Target, a DUF3795 domain-containing protein from Bacillota: MPNELIAYCGLYCGACSFKVAFEENNREHIIRMPAYYDRLKNEPLEFCHGCRLENQCGDCSIRDCARDREIEYCSLCDDFPCKILKEFNNDGKPHHAESISNLNLLKDIGKEKWLELQKEKWTCTKCNSRYSWYLKQCQKC

Starting binder, an 82-residue minibinder: SVEEQIAQAFATKATAKSTLKALPEDDPLYDELLQIQSEFGQAFYAHAQENPAMTEEFPPELIRLMEREEARLEKIQRRLRQ

Predicted complex (target, then binder):
């Protein structure tokens, strides 16, 4: 369960728009995604096991590389931060921009503390509703 | 038109991706392009998130960032052909 929320690339799956939408039964997390995701907005909500299971999150070269090297996440790699990861981190998507810093923090403080900080970051302090990558405002307050 | 701006933005992003693949990681232009792409991309995705229907024209700052990246890409690609 804890590793399910930690992507190989350092993304926090507990804030994934699809995962939060399913777990909260709240499609607003999908609807607020930009229009170039419109083809996905009417799909049924499904449970996501994270990127570590086969056939989850589509194709991902970072996941494939980490699996081939038998490392738990990319900050454990001797080549960290590698070219592929730098390009991912700097592709312009805001949550991707946290990838390398998240991985450094994970290395420094360990999984349990990291997960606590990520959950706190992605939760409304007033009502405990969850934020997601494209919906960073409390929907109840 | 907004449709033309969106198409131009995605074309610029695709060109940057292929150009980064062609650059050695230790080339000074690699880190520069990576930063320029990140700045344009962040502004583009912020605009898209604030305007989910994507019907609003790009603000002037976003246009400036896109044009800066296009100009730099042209220069780098010219060098790579040498």

The site ran from a target loop carrying Pro34, Ala35 and Tyr36 to a stretch between Lys83 and Pro94, and also took in Tyr134. The binder met it with helix 1, helix 2 and the adjoining loops. All complexes here were modeled, and all binding outcomes were predictions drawn from them, not measurements. The starting binder served as the first lead.

Mutant 1 combined p.Leu20Pro, p.Leu34Asn and p.Tyr45Trp. Leu20 had hydrogen-bonded through its backbone to target Lys83 and rested on Glu87. Leu34 had lain against target Lys86, Glu87 and Asn90, and Tyr45 against target Tyr36 and Gly92 through Pro94. Predicted binding fell far short of the current lead's. No reliable pose emerged. Proline may have disrupted helix 1, but the changes could not be judged separately.

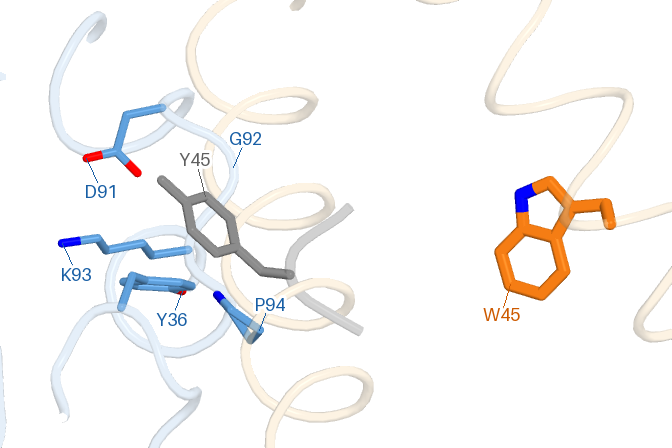
The p.Tyr45Trp change, overlaid on the earlier pose near target Tyr36 and Asp91 through Pro94, with the old side chain gray, the new one orange and target residues blue. These views use one predicted model apiece and draw its polar contacts as dashes; some don't hold up in repeat predictions, and the text doesn't count them.

Mutant 2 carried p.Ala48Gly in helix 2, where alanine had rested on target Pro34. The change greatly raised predicted affinity, and this mutant became the current lead. The Gly48 backbone hydrogen-bonded to target Ala35 and Tyr36, while binder Pro52 gave up its bond to Ala35. Binder Ile6 and Phe44 gained contacts with Tyr36, and Tyr45 with Pro34. Removing the methyl group probably let the target loop settle closer.

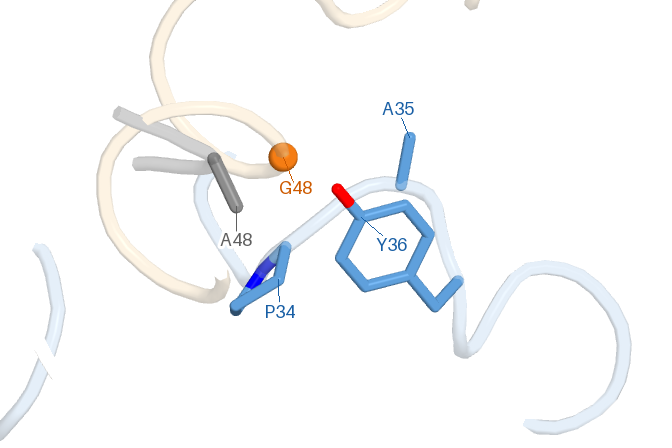
The p.Ala48Gly change beside target Pro34, Ala35 and Tyr36.

Mutant 3 carried p.Gln37Asn in helix 2, where glutamine had hydrogen-bonded to the backbone of target Asn90. The model expected binding to hold about steady, and the lead was kept. The shorter amide only grazed target Asn90 and Asp91, suggesting that the bond had contributed little.

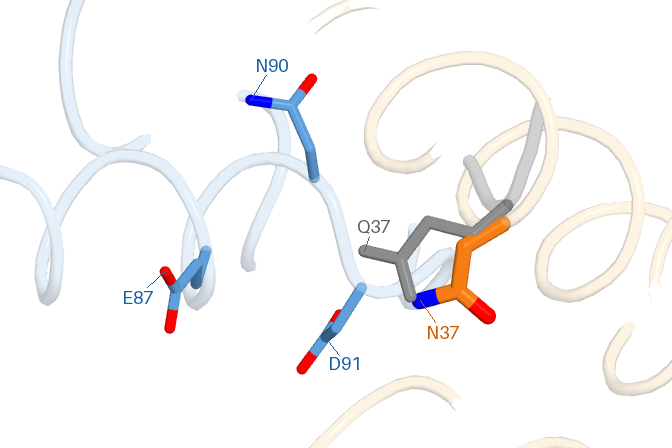
The p.Gln37Asn change near target Glu87, Asn90 and Asp91.

Mutant 4 combined p.Leu20Lys, p.Glu25Gln and p.Phe44Tyr. Leu20 had contacted target Lys83 and Glu87, and loop residue Glu25 had rested on Lys83 and formed a salt bridge with Lys86. Phe44 had packed against target Tyr36 and bonded to it through the backbone. The predicted outcome was a heavily destabilized complex. No pose could be trusted. Lost negative charge beside the target lysines was one possible cause among several.

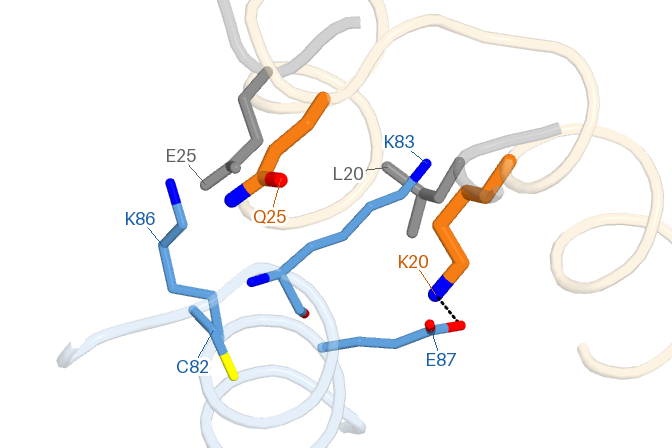
The p.Glu25Gln and p.Leu20Lys changes near target Lys83, Lys86 and Glu87.

Mutant 5 combined p.Ile6Thr, p.Gly41Gln and p.Met54Phe. Ile6 had touched target Tyr36, Met54 had touched Ala35 and Tyr36, and Gly41 had skimmed Asp91 and Gly92. With these installed, the design was predicted to be a far inferior binder. Its placement was uncertain, so altered packing around Tyr36 could not be distinguished from crowding at binder position 41.

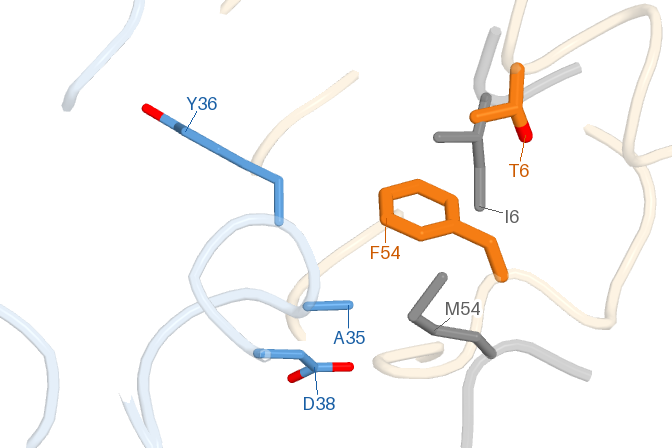
The p.Met54Phe and p.Ile6Thr changes near target Ala35, Tyr36 and Asp38.

Mutant 6 carried p.Phe44Met, replacing the helix 2 ring that lay against target Tyr36. The modeled complex suggested much looser binding than the current lead's. Methionine hardly reached Tyr36. Binder Tyr45 gained contacts with target Pro94, Trp133 and Tyr134, while binder Lys13, Leu34 and Ser38 lost theirs with Asp91, Lys86 and Asn90, respectively. A flexible chain apparently could not hold the interface in position as the flat ring had.

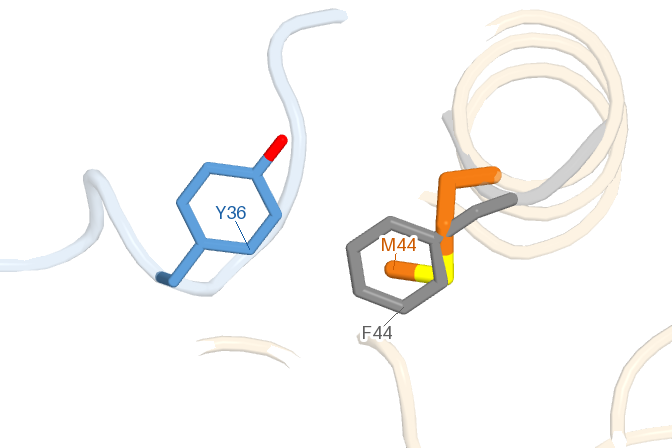
The p.Phe44Met change beside target Tyr36.

Mutant 7 carried p.Gln37Ser, removing the amide that bonded to the backbone of target Asn90. Its predicted binding resembled that of the current lead, which stayed in place. Serine made only marginal contact with Asn90, again implying that the bond was dispensable.

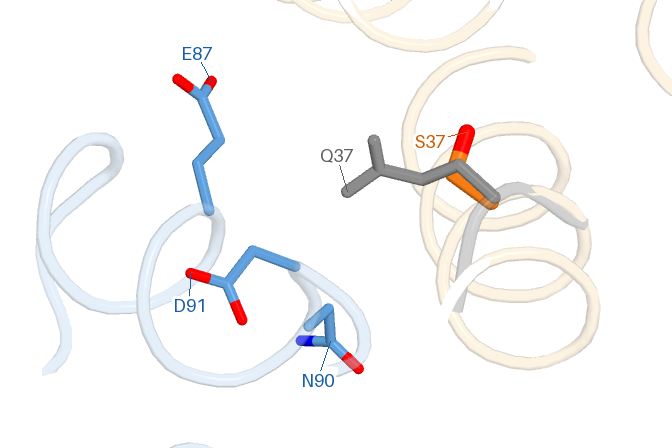
The p.Gln37Ser change near target Glu87, Asn90 and Asp91.

Mutant 8 carried p.Tyr45Arg in helix 2, where tyrosine had nestled among target Pro34, Tyr36, Gly92 and Lys93. The change sharply lowered predicted affinity. The model found no dependable pose. This surface probably suited a ring of tyrosine's shape, and arginine would also have brought positive charge near Lys93.

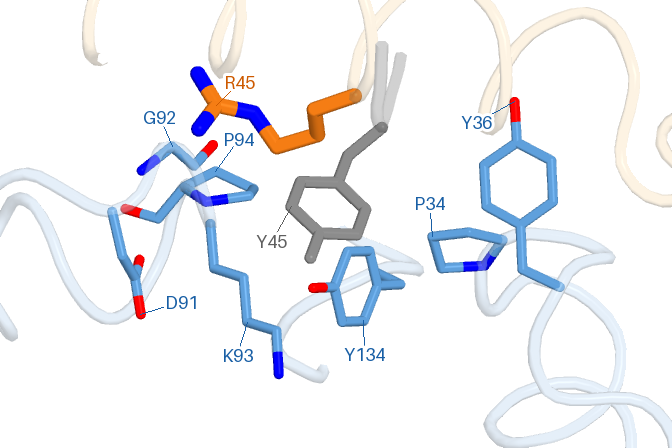
The p.Tyr45Arg change, overlaid on the earlier pose among target Pro34, Tyr36, Gly92, Lys93 and Tyr134.

Mutant 9 carried p.Gly48Val, at the glycine whose backbone bonded to target Ala35 and Tyr36. The model expected binding to fall steeply. Valine rested on target Pro34 without those bonds, and binder Pro52 regained its bond to Ala35. Binder Ile6 and Phe44 both lost Tyr36, as though the branched side chain had pushed the target loop away.

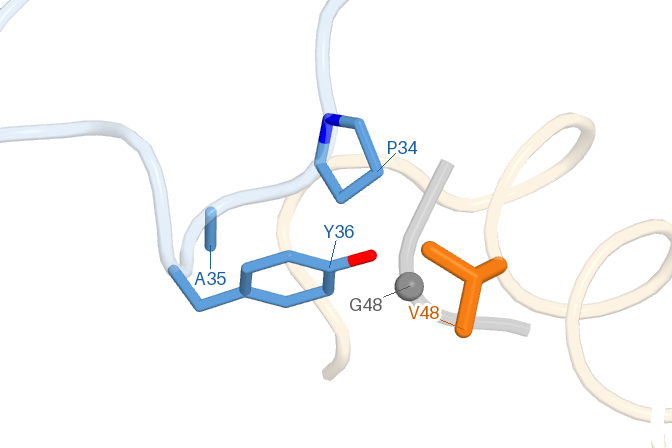
The p.Gly48Val change beside target Pro34, Ala35 and Tyr36.

Mutant 10 combined p.Gly41Ser, p.Phe44Tyr and p.Pro52Ile. Gly41 had sat close to target Asp91 and Gly92, Phe44 had engaged Tyr36, and loop residue Pro52 had brushed Ala35. Together the changes were predicted to destabilize the complex severely. Without a credible pose, the cause remained unresolved.

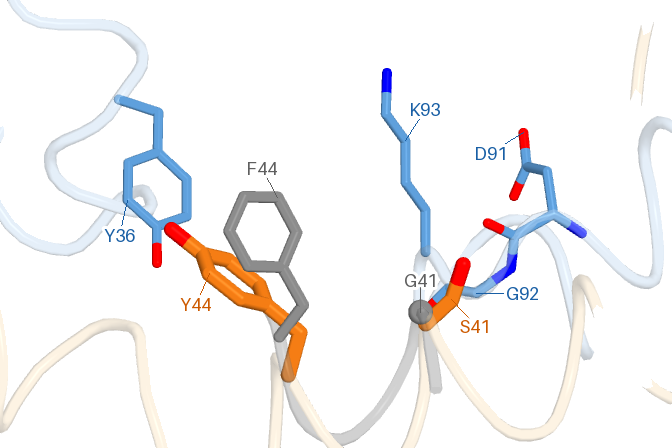
The p.Phe44Tyr and p.Gly41Ser changes, overlaid on the earlier pose near target Tyr36, Asp91, Gly92 and Lys93.

Mutant 11 carried p.Phe44His, another substitution of the ring against target Tyr36. With histidine installed, the design was expected to be a much poorer binder. It could not be placed with confidence. Histidine is aromatic but smaller and more polar, so the position seemed to need phenylalanine's nonpolar face.

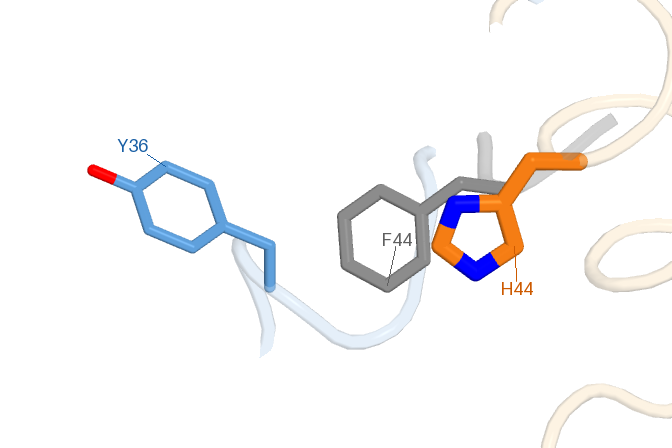
The p.Phe44His change beside target Tyr36.

Mutant 12 combined p.Leu20Asn, p.Phe44Tyr and p.Met54Arg. Leu20 had contacted target Lys83 and Glu87, Phe44 had contacted Tyr36, and Met54 had lain on Ala35 and Tyr36. Modeling suggested a far looser hold on the target than the current lead's. No convincing pose formed. Every change made a hydrophobic contact residue more polar, but none could be singled out.

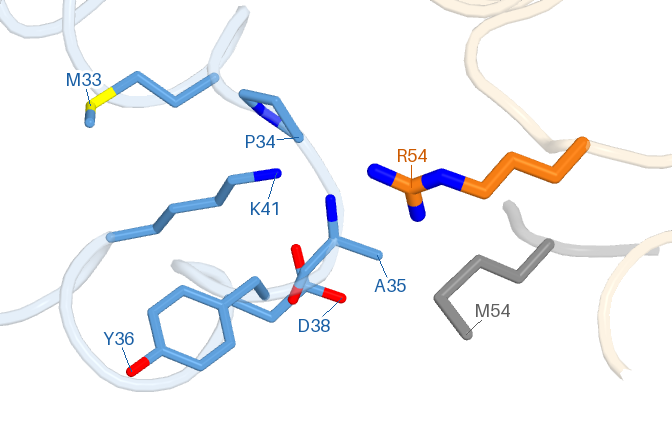
The p.Met54Arg change near target Met33 through Tyr36, Asp38 and Lys41.

Mutant 13 carried p.Gly41Trp, where helix 2 passed close to target Asp91 and Gly92. Its predicted binding trailed the current lead's by a wide margin. The pose was unreliable. Glycine's faint contact had probably marked a tight passage with little room for a side chain.

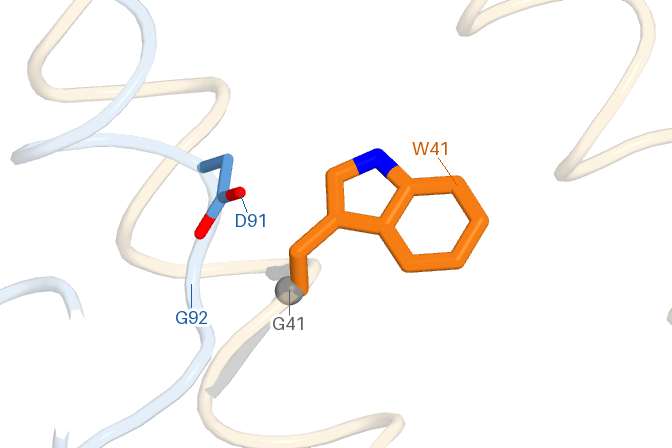
The p.Gly41Trp change beside target Asp91 and Gly92.

Mutant 14 carried p.Ser38Leu in helix 2, where serine had rested on target Asn90. The change lowered predicted affinity. Leucine still touched Asn90, and binder Leu34 gained a backbone bond to it, but binder Gly48 lost its bond to target Tyr36. The extra bulk may have shifted the helix at the expense of its far end.

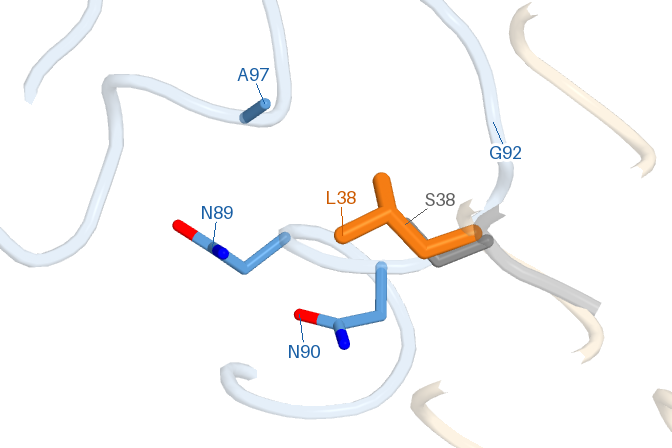
The p.Ser38Leu change near target Asn89, Asn90, Gly92 and Ala97.

Mutant 15 carried p.Ile6Tyr in helix 1, where isoleucine had packed against target Tyr36. The model expected binding to fall. The new ring found no stable target contact, and the backbone bonds from binder Phe44 and Gly48 to the Ala35–Tyr36 segment disappeared. Tyrosine was probably too large to support that arrangement.

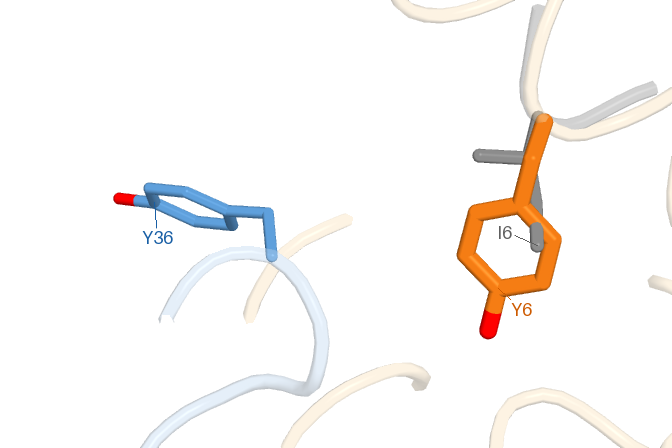
The p.Ile6Tyr change near target Tyr36.

Mutant 16 combined p.Lys21Arg, p.Gln37Phe and p.Gln49Glu. Lys21 had bonded through its backbone to target Lys83, and Gln37 had bonded to Asn90. Gln49 had bonded to the backbones of target Arg32 and Tyr134 and touched Pro34 and Tyr134. The predicted outcome was a more stable complex, and this mutant became the current lead.

Arg21 kept the backbone bond and added a salt bridge with target Glu87. Phe37 spread over target Glu87, Asn90 and Asp91, while binder Tyr30 and Leu34 lost Glu87. Glu49 rested on target Pro94 and Tyr134 and formed a salt bridge with Lys136. Better charge pairing and broader packing were both plausible reasons, though no change was tested alone.

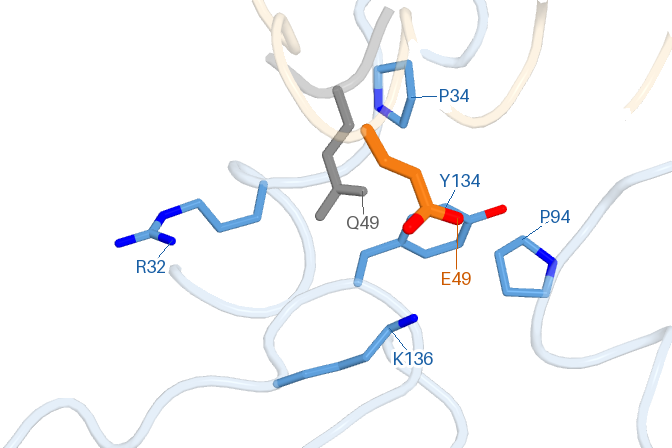
The p.Gln49Glu change among target Arg32, Pro34, Pro94, Tyr134 and Lys136.

Mutant 17 combined p.Arg21Lys, p.Phe37Asn and p.Gly48Ala. Arg21 had contacted target Lys83 and Glu87, and Phe37 had covered Glu87, Asn90 and Asp91. In this lead, Gly48 had only grazed target Pro34 and Tyr36. The mutant was predicted to be a roughly equivalent binder, and the lead was retained.

Lys21 kept only the backbone bond and Asn37 made little contact, but binder Tyr30 and Leu34 recovered target Glu87, perhaps compensating. Ala48 packed on target Pro34 and Tyr36, so glycine was not essential in this background. The retained Glu49 may have helped sustain binding.

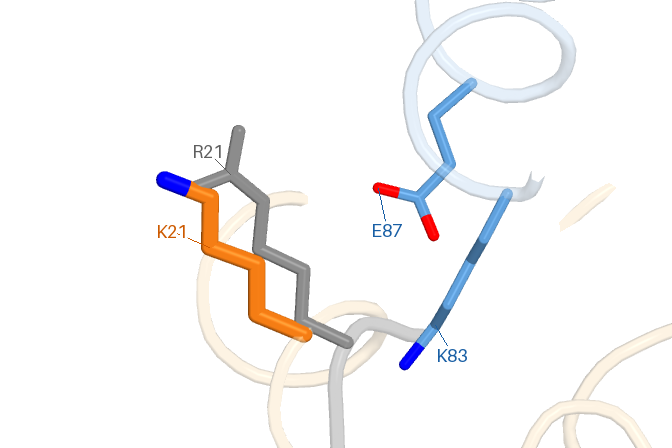
The p.Arg21Lys change beside target Lys83 and Glu87.

Mutant 18 combined p.Arg21Lys, p.Glu25Asp and p.Phe37Asn. Arg21 and Phe37 had shared target Glu87, while Glu25 had touched Lys83 and paired with Lys86. The modeled complex suggested looser binding than the current lead's. Positions 21 and 37 behaved as in mutant 17, and Asp25 kept the glutamate's contacts, but binder Glu49 lost target Pro94. The contacts did not clearly explain the decline, and Asp25 could not take the blame alone, since position 48 also differed from mutant 17.

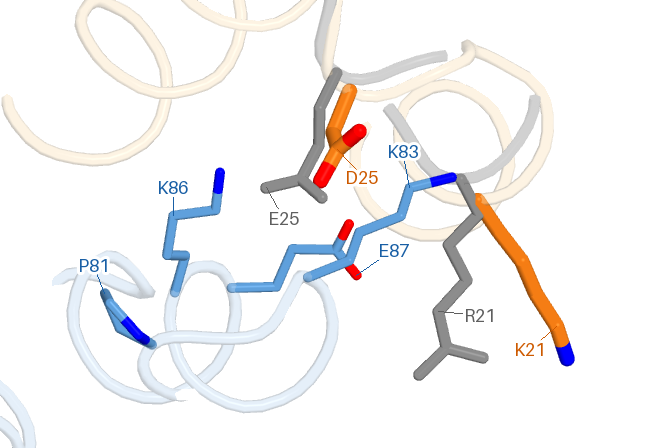
The p.Glu25Asp and p.Arg21Lys changes near target Pro81, Lys83, Lys86 and Glu87.

The best design was mutant 16, carrying p.Lys21Arg, p.Gln37Phe, p.Ala48Gly and p.Gln49Glu. It had a confidently modeled interface and was predicted to bind far better than the starting binder.

Its sequence: SVEEQIAQAFATKATAKSTLRALPEDDPLYDELLQIFSEFGQAFYAHGEENPAMTEEFPPELIRLMEREEARLEKIQRRLRQ

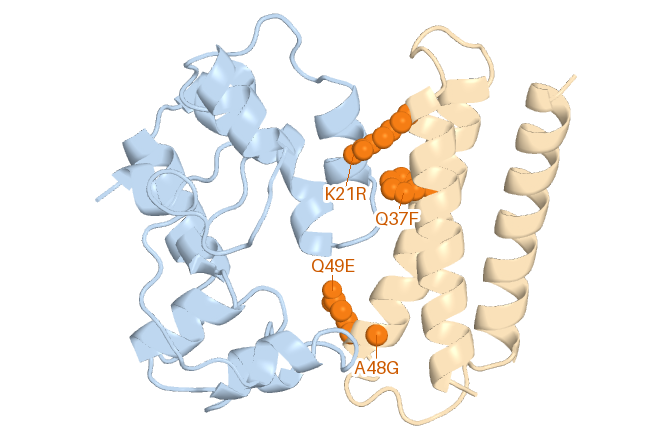
The whole final complex, with the target pale blue, the binder pale orange and side chains that differ from the start as orange spheres.

The predictions favored a close, largely nonpolar fit around target Tyr36, supplied by binder Ile6, Phe10, Phe44, Tyr45 and Met54. Single changes supported keeping phenylalanine at 44, tyrosine at 45 and a compact aliphatic side chain at 6. They also favored small residues where helix 2 approached the target: serine at 38, glycine at 41, and glycine at 48, where alanine was tolerated in one background.

Toward the edges, the favored design paired opposite charges: binder Glu25 with target Lys86, Arg21 with Glu87, and Glu49 with Lys136, although none was tested in isolation. Binder position 37 was permissive, accepting small polar residues or, alongside other changes, phenylalanine. The predictions argued against added bulk at binder positions 6, 38, 41 and 48, and against flexible, polar or charged replacements for the rings at 44 and 45.